# Design review: a nanobody against an archaeal type 1 glutamine amidotransferase

Target, an archaeal type 1 glutamine amidotransferase: MKLLAIENAKGEHLGYFETLAEARGIEVKYRRLWKGDNIEGAMRYDLAVILGGPMSVNEEEKFPYLAEEKSFIKRTIGADKPLLGICLGSQLIASALGAEVYPSKGKGRELGWYPLRLTEEGKKDIALSEFPESFDVFQWHGETFDLPENAILLASSELYKNQAFRIGKSYALQFHFEVTWDMILDWSKGAPEIRDMITRIKDEKLEELNSKAEIFFDRWLEIAGI

Starting nanobody (VHH): EVQLVESGGGLVQPGGSLRLSCAASGYTYRIVFTGWYRQAPGKGREFVAAIFSNGNSAYADSVKGRFTISRDNSKNTVYLQMNSLRAEDTAVYYCAAVDWDTLKLDYWGQGTQVTVSS

A model of the two together, with the target as the first chain:
């Protein structure tokens, strides 16, 4: 079993999902687009994860590989192959399926630990059905997306209705299930007051998130037929 | 612009209670979190407690279990309930907020005095 990790920015890697994949004998391969890798031959992988980054999906002129990613997403979902998009990756999935992605102006950013609420469909979804109706997730985003046609909305936050959706075997998650403590510290370096607040809120939140990420990952493998 | 106005300070005996309020006005959607900071005479300013718009909160170790931060979104107001007050809690208490764009503590109130004395 081979998992492709499409990395859009340094420091936005698979995190805890890499640990989970390795523990299950899944070979992880990175395509680091920020350092000049391409995604040619990406369709031959059993699983794919599109990771986060600071760019907007609308910046194809500055980052031409975003167009390549959108093409890959369309082909992957059209072939009913398993795909996971996290943060920017979720926005790329939404955009590739024709939905708009836009800044969160007027609603505020979600930076740090925020409650996520499952929709009625989220409560039934095989990957999420074991979770409580509300639980905390790690957020680090300044843009949001509209729901693509035929997508099933799985989760919302107080500020943003569209936090997670499924289409076929593929998931788009605005929040970060994959995050490790080192990633949190790295991402929050430039915002010391936010970083201080995040570190004080409770160390247990990450452990609780990682436990749910493991359940999600295993259920997603089941959906993929692995 | 965001404006923050504190109220509720005063003189109280050791073991007593006070409730501070921080009313926000202006472009309050710019606030990521609101916190309480305090400064005793001759000392630097120190963190007391903070709350995000979603209700998640954090506390300095020195006040944990005695102070509770809360918010009323309908009033754009953050509260600090201070119980079991001690002499070392004597300070000017400032309400402050982090701006969503700069990610810095850009907004500060004028401060309210809390004095714990027998």
């Amino acid at each position: 079993m081979k998992l492709l990790a499409i990395e859009n920015a340094k420091g936005e890697h698979l995190g805890y999902f890499e640990t989970l994949a390795e523990a299950r004998g899944i070979e992880v391969k990175y395509r680091r687009l920020w350092k000049g890798d391409n995604i040619e031959g990406a369709m031959r992988y059993d699983l794919a994860v599109i990771l986060g980054g600071p760019m907007s999906v609308n910046e194809e002129e500055k980052f031409p590989y975003l167009a390549e990613e959108k093409s890959f997403i369309k082909r992957t979902i059209g072939a009913d192959k398993p795909l996971l998009g996290i943060c920017l990756g979720s926005q790329l999935i939404a955009s590739a399926l024709g939905a708009e992605v836009y800044p969160s102006k007027g609603k505020g950013r979600e930076l740090g630990w925020y409650p996520l609420r499952l929709t009625e469909e989220g409560k039934k979804d095989i990957a999420l059905s074991e979770f409580p109706e509300s639980f905390d997730v790690f957020q680090w985003h300044g843009e949001t997306f509209d729901l693509p046609e035929n997508a099933i909305l799985l989760a919302s936050s107080e500020l943003y209705k569209n936090q997670a959706f499924r289409i076929g075997k593929s998931y788009a998650l605005q929040f970060h299930f994959e995050v490790t403590w080192d990633m949190i510290l790295d991402w929050s370096k430039g915002a010391p007051e936010i970083r201080d607040m995040i570190t004080r809120i409770k160390d247990e939140k990450l452990e609780e998130l990682n436990s749910k990420a493991e359940i999600f990952f295993d259920r997603w493998l089941e959906i993929a037929g692995i | 612009e965001v404006q923050l106005v504190e109220s509720g300070g005063g003189l109280v005996q050791p073991g007593g209670s006070l409730r501070l309020s921080c009313a926000a006005s202006g472009y309050t959607y710019r606030i990521v979190f609101t916190g309480w900071y305090r400064q005793a005479p001759g000392k630097g300013r120190e963190f007391v407690a903070a709350i995000f718009s979603n209700g998640n909160s954090a506390y300095a170790d020195s006040v944990k279990g005695r102070f509770t931060i809360s918010r009323d979104n309908s009033k754009n107001t953050v509260y600090l309930q201070m119980n079991s007050l001690r002499a070392e809690d004597t300070a000017v208490y400032y309400c402050a907020a982090v701006d969503w764009d700069t990610l810095k503590l850009d907004y500060w109130g004028q401060g309210t005095q809390v004095t714990v004395s027998s």

The site combines a helical surface (target E193, I194, M197 and R200), a strand (target W113 and Y114) and a basic, glycine-rich loop (target K105 to R109). Initially, binder V32, F33, F47, A50, F52, A58, V98 and L105 cover the helical surface, N54 and N56 hydrogen-bond to the strand, and Y29 and W100 meet the loop.

Numbering is sequential along each chain and follows no antibody scheme. All structures and binding outcomes are computed, and none are measured.

## Design 1: T28I/R30S/S57T/L105A

In this model, T28I/R30S/S57T/L105A appears to leave the nanobody far worse at binding. No reliable complex emerges. Of the original residues, only L105 in CDR3 makes substantial contact, against target E193. Shortening it is a plausible cause, though the replacements are not separated. The start remains the working design.

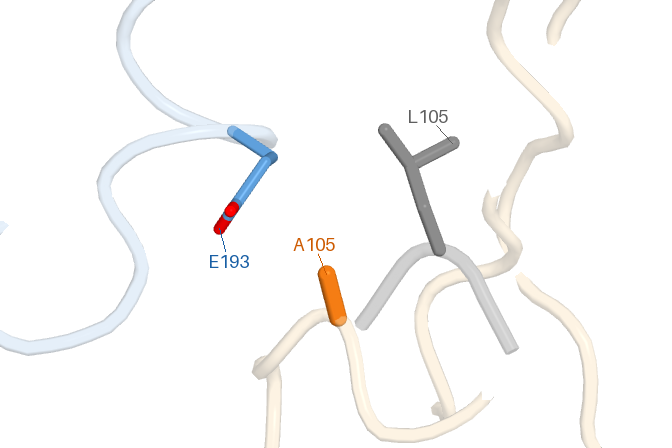
Binder L105A beside target E193, with the old side chain gray, the new one orange and the target's residues blue. The close-ups each come from a single predicted structure, whose polar contacts are dashed; a bond that most other predictions lack is treated as absent in the text.

## Design 2: R30N/F33Y

R30N/F33Y is predicted to enhance affinity, and becomes the working design. In CDR1, R30 has no steady partner, whereas N30 hydrogen-bonds to target R109. Removing a positive charge beside a basic loop may also help. Binder Y33 retains the phenylalanine's contacts with target E193, I194 and M197. Elsewhere, binder V32 gains packing against target R109, while binder W100 loses its backbone hydrogen bond to that arginine. Neither replacement can be credited alone.

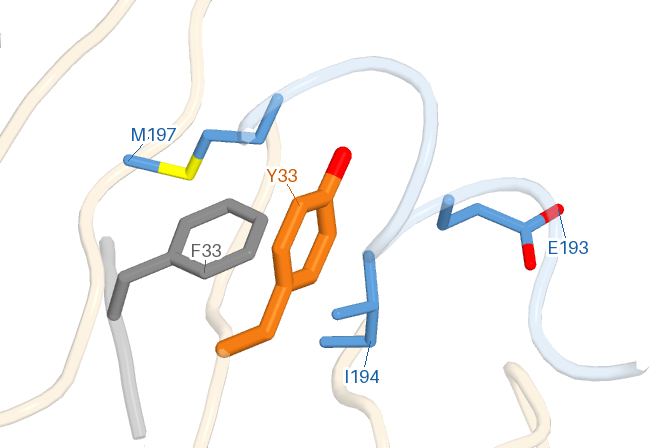
Binder F33Y with target E193, I194 and M197.

## Design 3: S53P

Our model suggests that S53P severely hinders recognition, leaving no trustworthy binding mode. S53 in CDR2 hydrogen-bonds to target Y114. Proline removes the hydroxyl and backbone NH and restricts the loop's shape, any of which could disrupt the fit.

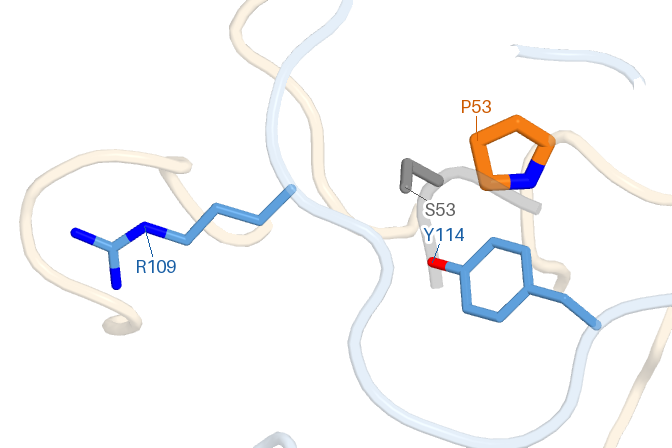
Binder S53P with target R109 and Y114.

## Design 4: Y29F/F52W

The Y29F/F52W variant shows much poorer predicted binding and cannot be placed with confidence. In the working design, Y29 rests on target G106, and F52 in CDR2 sits against hydrophobic target I194, M197 and I198. Tryptophan may be too bulky there, although the lost hydroxyl at binder position 29 could contribute.

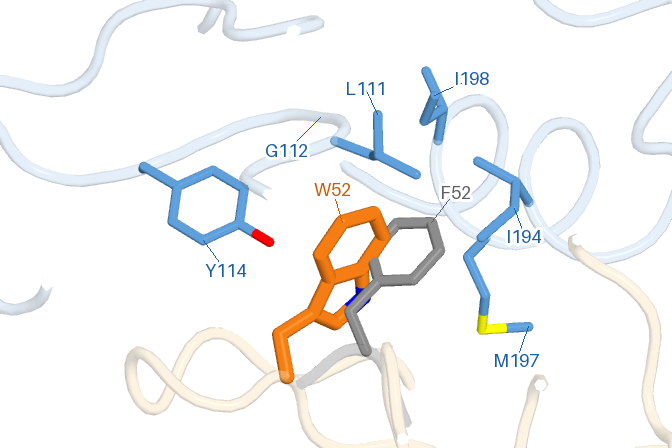
Binder F52W with target residues including I194, M197 and I198.

## Design 5: V32T

In this model, V32T appears to make binding far worse, with no dependable complex. V32 in CDR1 lies against target R109. Threonine has nearly the same shape but exchanges a methyl for a hydroxyl, suggesting that this position needs a nonpolar surface, perhaps to meet the arginine's aliphatic stem.

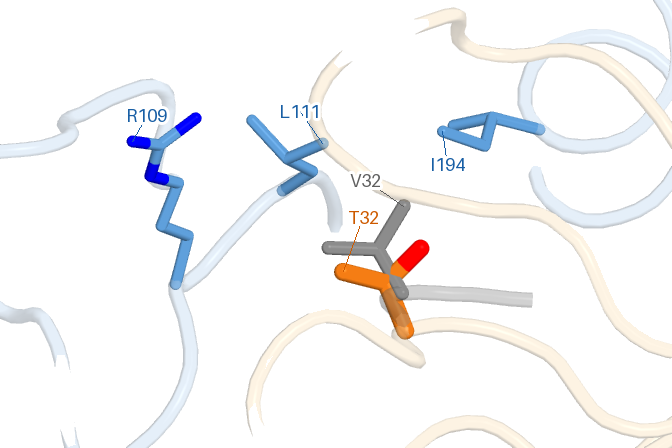
Binder V32T with target R109, L111 and I194.

## Design 6: N30K/V32I/N56Q/L103H

Compared with the working design, N30K/V32I/N56Q/L103H is predicted to reduce affinity sharply. Binder N30 and V32 both engage target R109, so lysine may bring repulsion and isoleucine crowding. Binder N56 and L103 only graze the target beforehand. Without a credible structure for the variant, the cause stays uncertain.

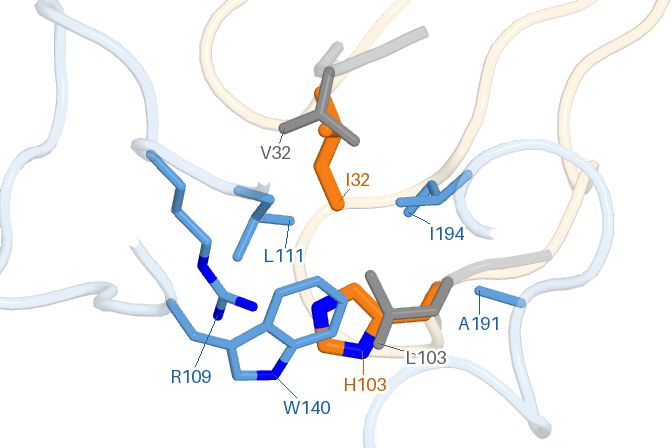
Binder L103H and V32I with target R109, L111, W140, A191 and I194.

## Design 7: N30R/N56I

Our model suggests that N30R/N56I hinders recognition. Restoring arginine at binder position 30 removes that residue's hydrogen bond to target R109. I56 in CDR2 gains hydrophobic packing against target W113 and I201, but binder Y33 and V98 lose theirs against target I194. The losses apparently outweigh the gains.

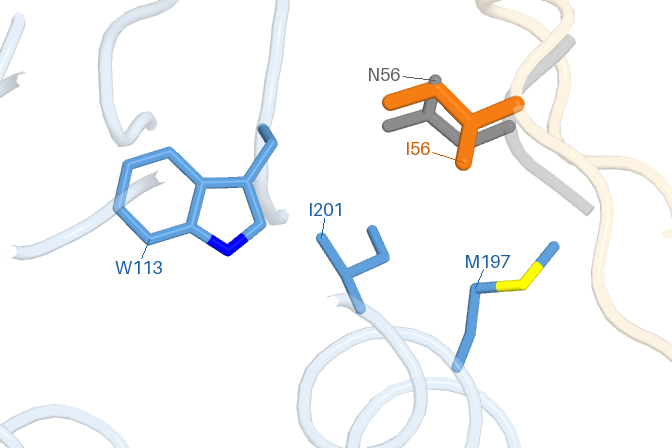
Binder N56I with target W113, M197 and I201.

## Design 8: L105Y

The L105Y variant shows much poorer modelled binding, and its placement is unreliable. Binder L105 fits against target E193, where a larger, flat ring may be unable to stand in for the branched leucine.

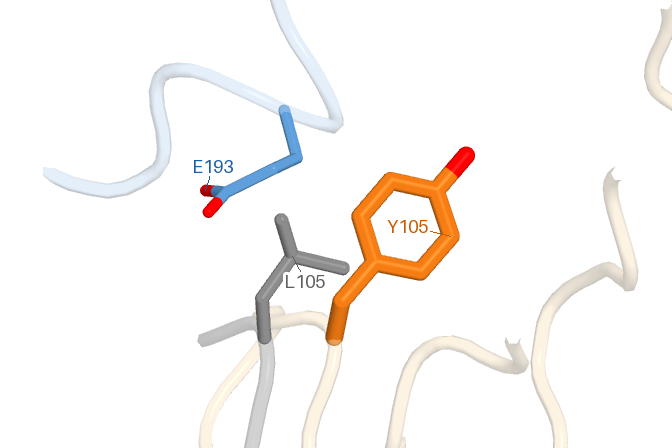
Binder L105Y beside target E193.

## Design 9: Y29T

In this model, Y29T appears to leave binding about the same, and it is not carried forward. Threonine in CDR1 lies against target G106 as tyrosine does, so this contact seems not to require a ring.

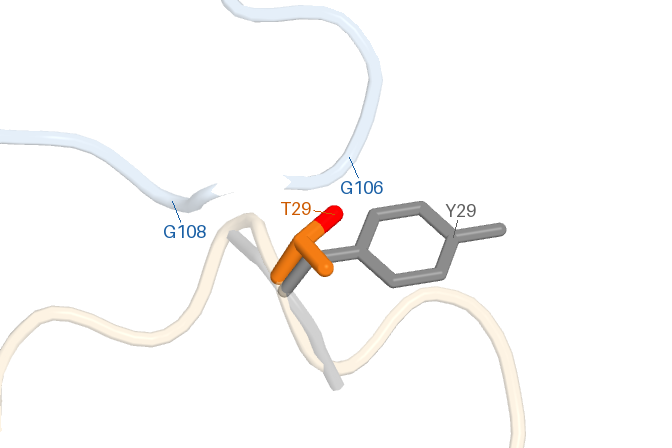
Binder Y29T with target G106 and G108.

## Design 10: Y29H/N54Y

Y29H/N54Y is predicted to reduce affinity relative to the working design. Binder H29 keeps the contact with target G106. Y54 in CDR2 stays against target Y114 and reaches target E158 and L159, but gives up the hydrogen bond to the target W113 backbone. Binder N30 and S53 also lose their hydrogen bonds, suggesting that the large ring adds packing at the expense of polar fit.

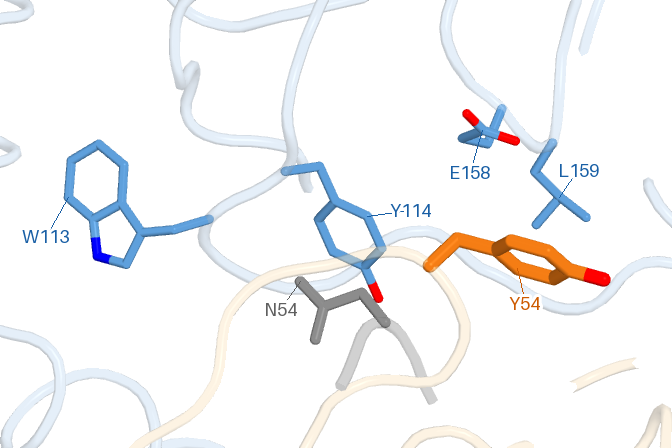
Binder N54Y with target W113, Y114, E158 and L159.

## Design 11: A58G

Our model suggests that A58G enhances recognition, and it joins R30N/F33Y in the working design. A58 in CDR2 sits against target R200, whereas glycine only brushes target M197. Binder L103 also gains packing against target A191. The contacts do not readily explain the improvement, though glycine may let the backbone settle differently.

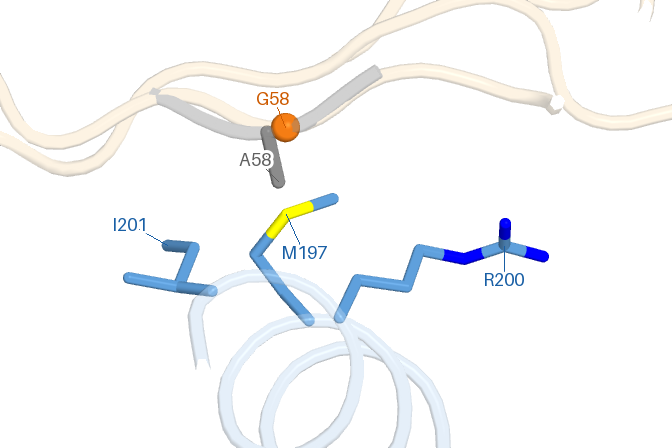
Binder A58G with target M197, R200 and I201.

## Design 12: N30D/S53R/Y59L/D101P

The N30D/S53R/Y59L/D101P variant shows far poorer predicted binding, with no convincing complex. Beforehand, binder N30 hydrogen-bonds to target R109, binder S53 to target Y114, and the binder Y59 backbone to target R200. Binder D101 makes only glancing contact. A bulky arginine near the basic loop could be responsible, as could a proline that reshapes CDR3.

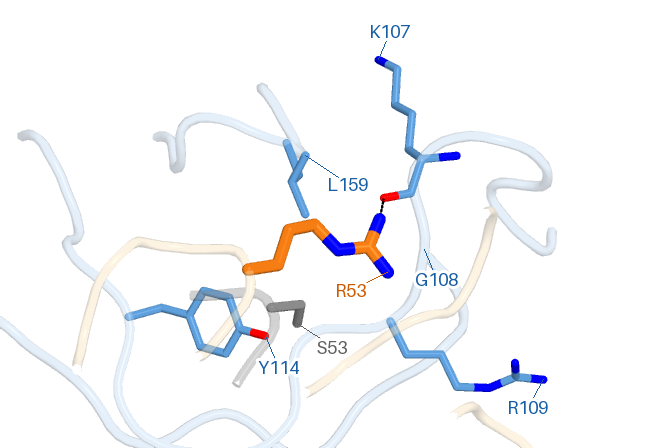
Binder S53R with target K107, G108, R109, Y114 and L159.

## Design 13: I31T/F52V/N54S/N56D

In this model, I31T/F52V/N54S/N56D appears to improve binding, and all four replacements enter the working design. In CDR2, D56 keeps the asparagine's packing against target I201 and adds a salt bridge to target K205. The smaller binder V52 retains target M197 but releases target I194 and I201. Binder S54 stays against target Y114 without the asparagine's hydrogen bond, and position 31 has no steady contact before or after.

Binder W100 regains its backbone hydrogen bond to target R109 as binder N30 loses its bond there, so the latter appears dispensable. The salt bridge is an attractive explanation for the gain, but no design isolates it.

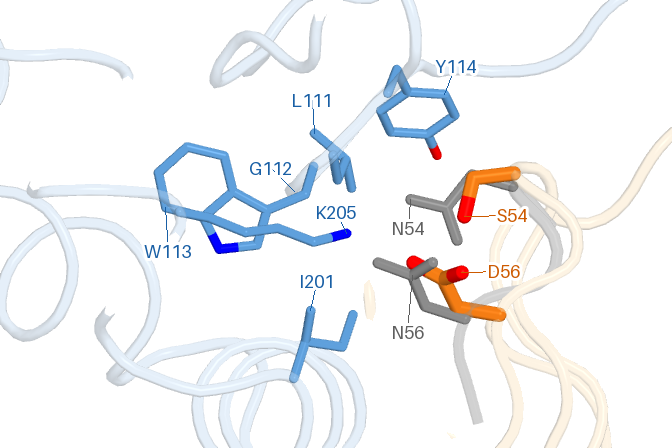
Binder N54S and N56D with target residues including W113, Y114, I201 and K205.

## Design 14: W100F

W100F is predicted to roughly preserve affinity, and the working design keeps tryptophan. Both rings in CDR3 lie against target G108 and R109, with the backbone hydrogen bond intact. Phenylalanine adds contact with target K105, and binder T31 gains a backbone bond to target R109, without evident benefit. Either aromatic seems adequate.

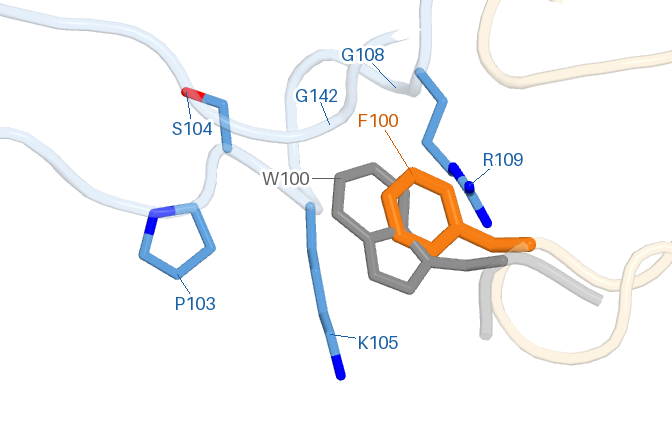
Binder W100F with target residues including K105, G108 and R109.

## Design 15: L105F

Our model suggests that L105F severely hinders recognition, giving no reliable arrangement of the two chains. The replaced leucine again sits against target E193. Because phenylalanine fares like tyrosine, the ring's size or shape is a likelier problem than the hydroxyl.

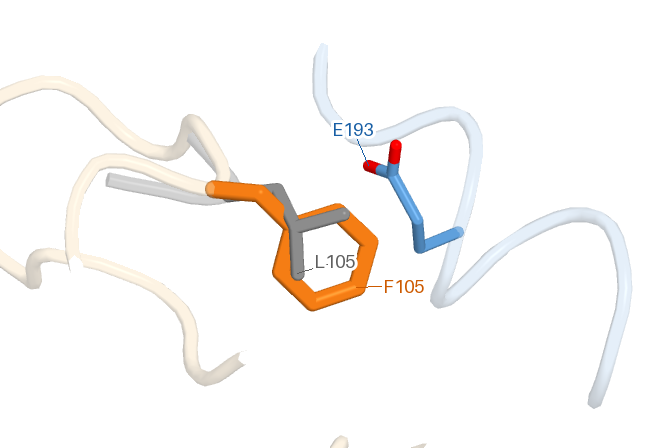
Binder L105F laid onto the earlier design's pose, beside target E193.

## Design 16: S57E

The S57E variant shows better predicted binding and becomes the working design. Serine and glutamate at this CDR2 position both only skim target M197, so the contacts do not explain the gain. Longer-range attraction to target R200 or K205 is possible.

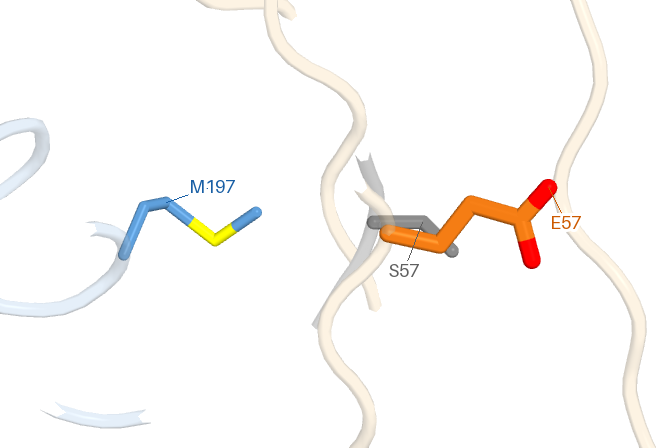
Binder S57E beside target M197.

## The resulting nanobody

Design 16 is the best overall, with far better predicted binding than the start. It carries R30N/I31T/F33Y/F52V/N54S/N56D/S57E/A58G.

Final sequence: EVQLVESGGGLVQPGGSLRLSCAASGYTYNTVYTGWYRQAPGKGREFVAAIVSSGDEGYADSVKGRFTISRDNSKNTVYLQMNSLRAEDTAVYYCAAVDWDTLKLDYWGQGTQVTVSS

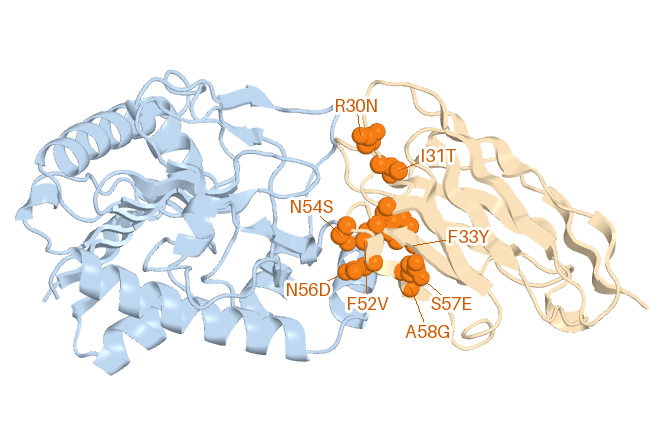
The whole final complex, with the target pale blue, the binder pale orange and side chains that differ from the start as orange spheres.

## What this target wants

On the helical surface, the predictions favor closely fitted packing. Binder Y33, A50 and V52 cover target M197, binder F47 meets target R200, and binder Y33 and L105 meet target E193. Leucine is favored at binder position 105, and glycine over alanine at 58.

Along the strand, they favor small polar residues. In the final model, binder S53 hydrogen-bonds to target Y114, and binder S54 to the target W113 backbone. Acidic residues suit the adjacent stretch of CDR2: binder D56 pairs with target K205, and binder E57 helps without a clear partner.

At the basic loop, they favor nonpolar V32, neutral N30 and an aromatic at binder position 100, while position 29 accepts tyrosine or threonine.

The predictions most clearly disfavor aromatics at binder position 105, threonine at 32 and proline at 53, each tested alone. Positive charge at 30 and added bulk at 52, 53 or 54 also look unfavorable, though that evidence comes only from combined replacements.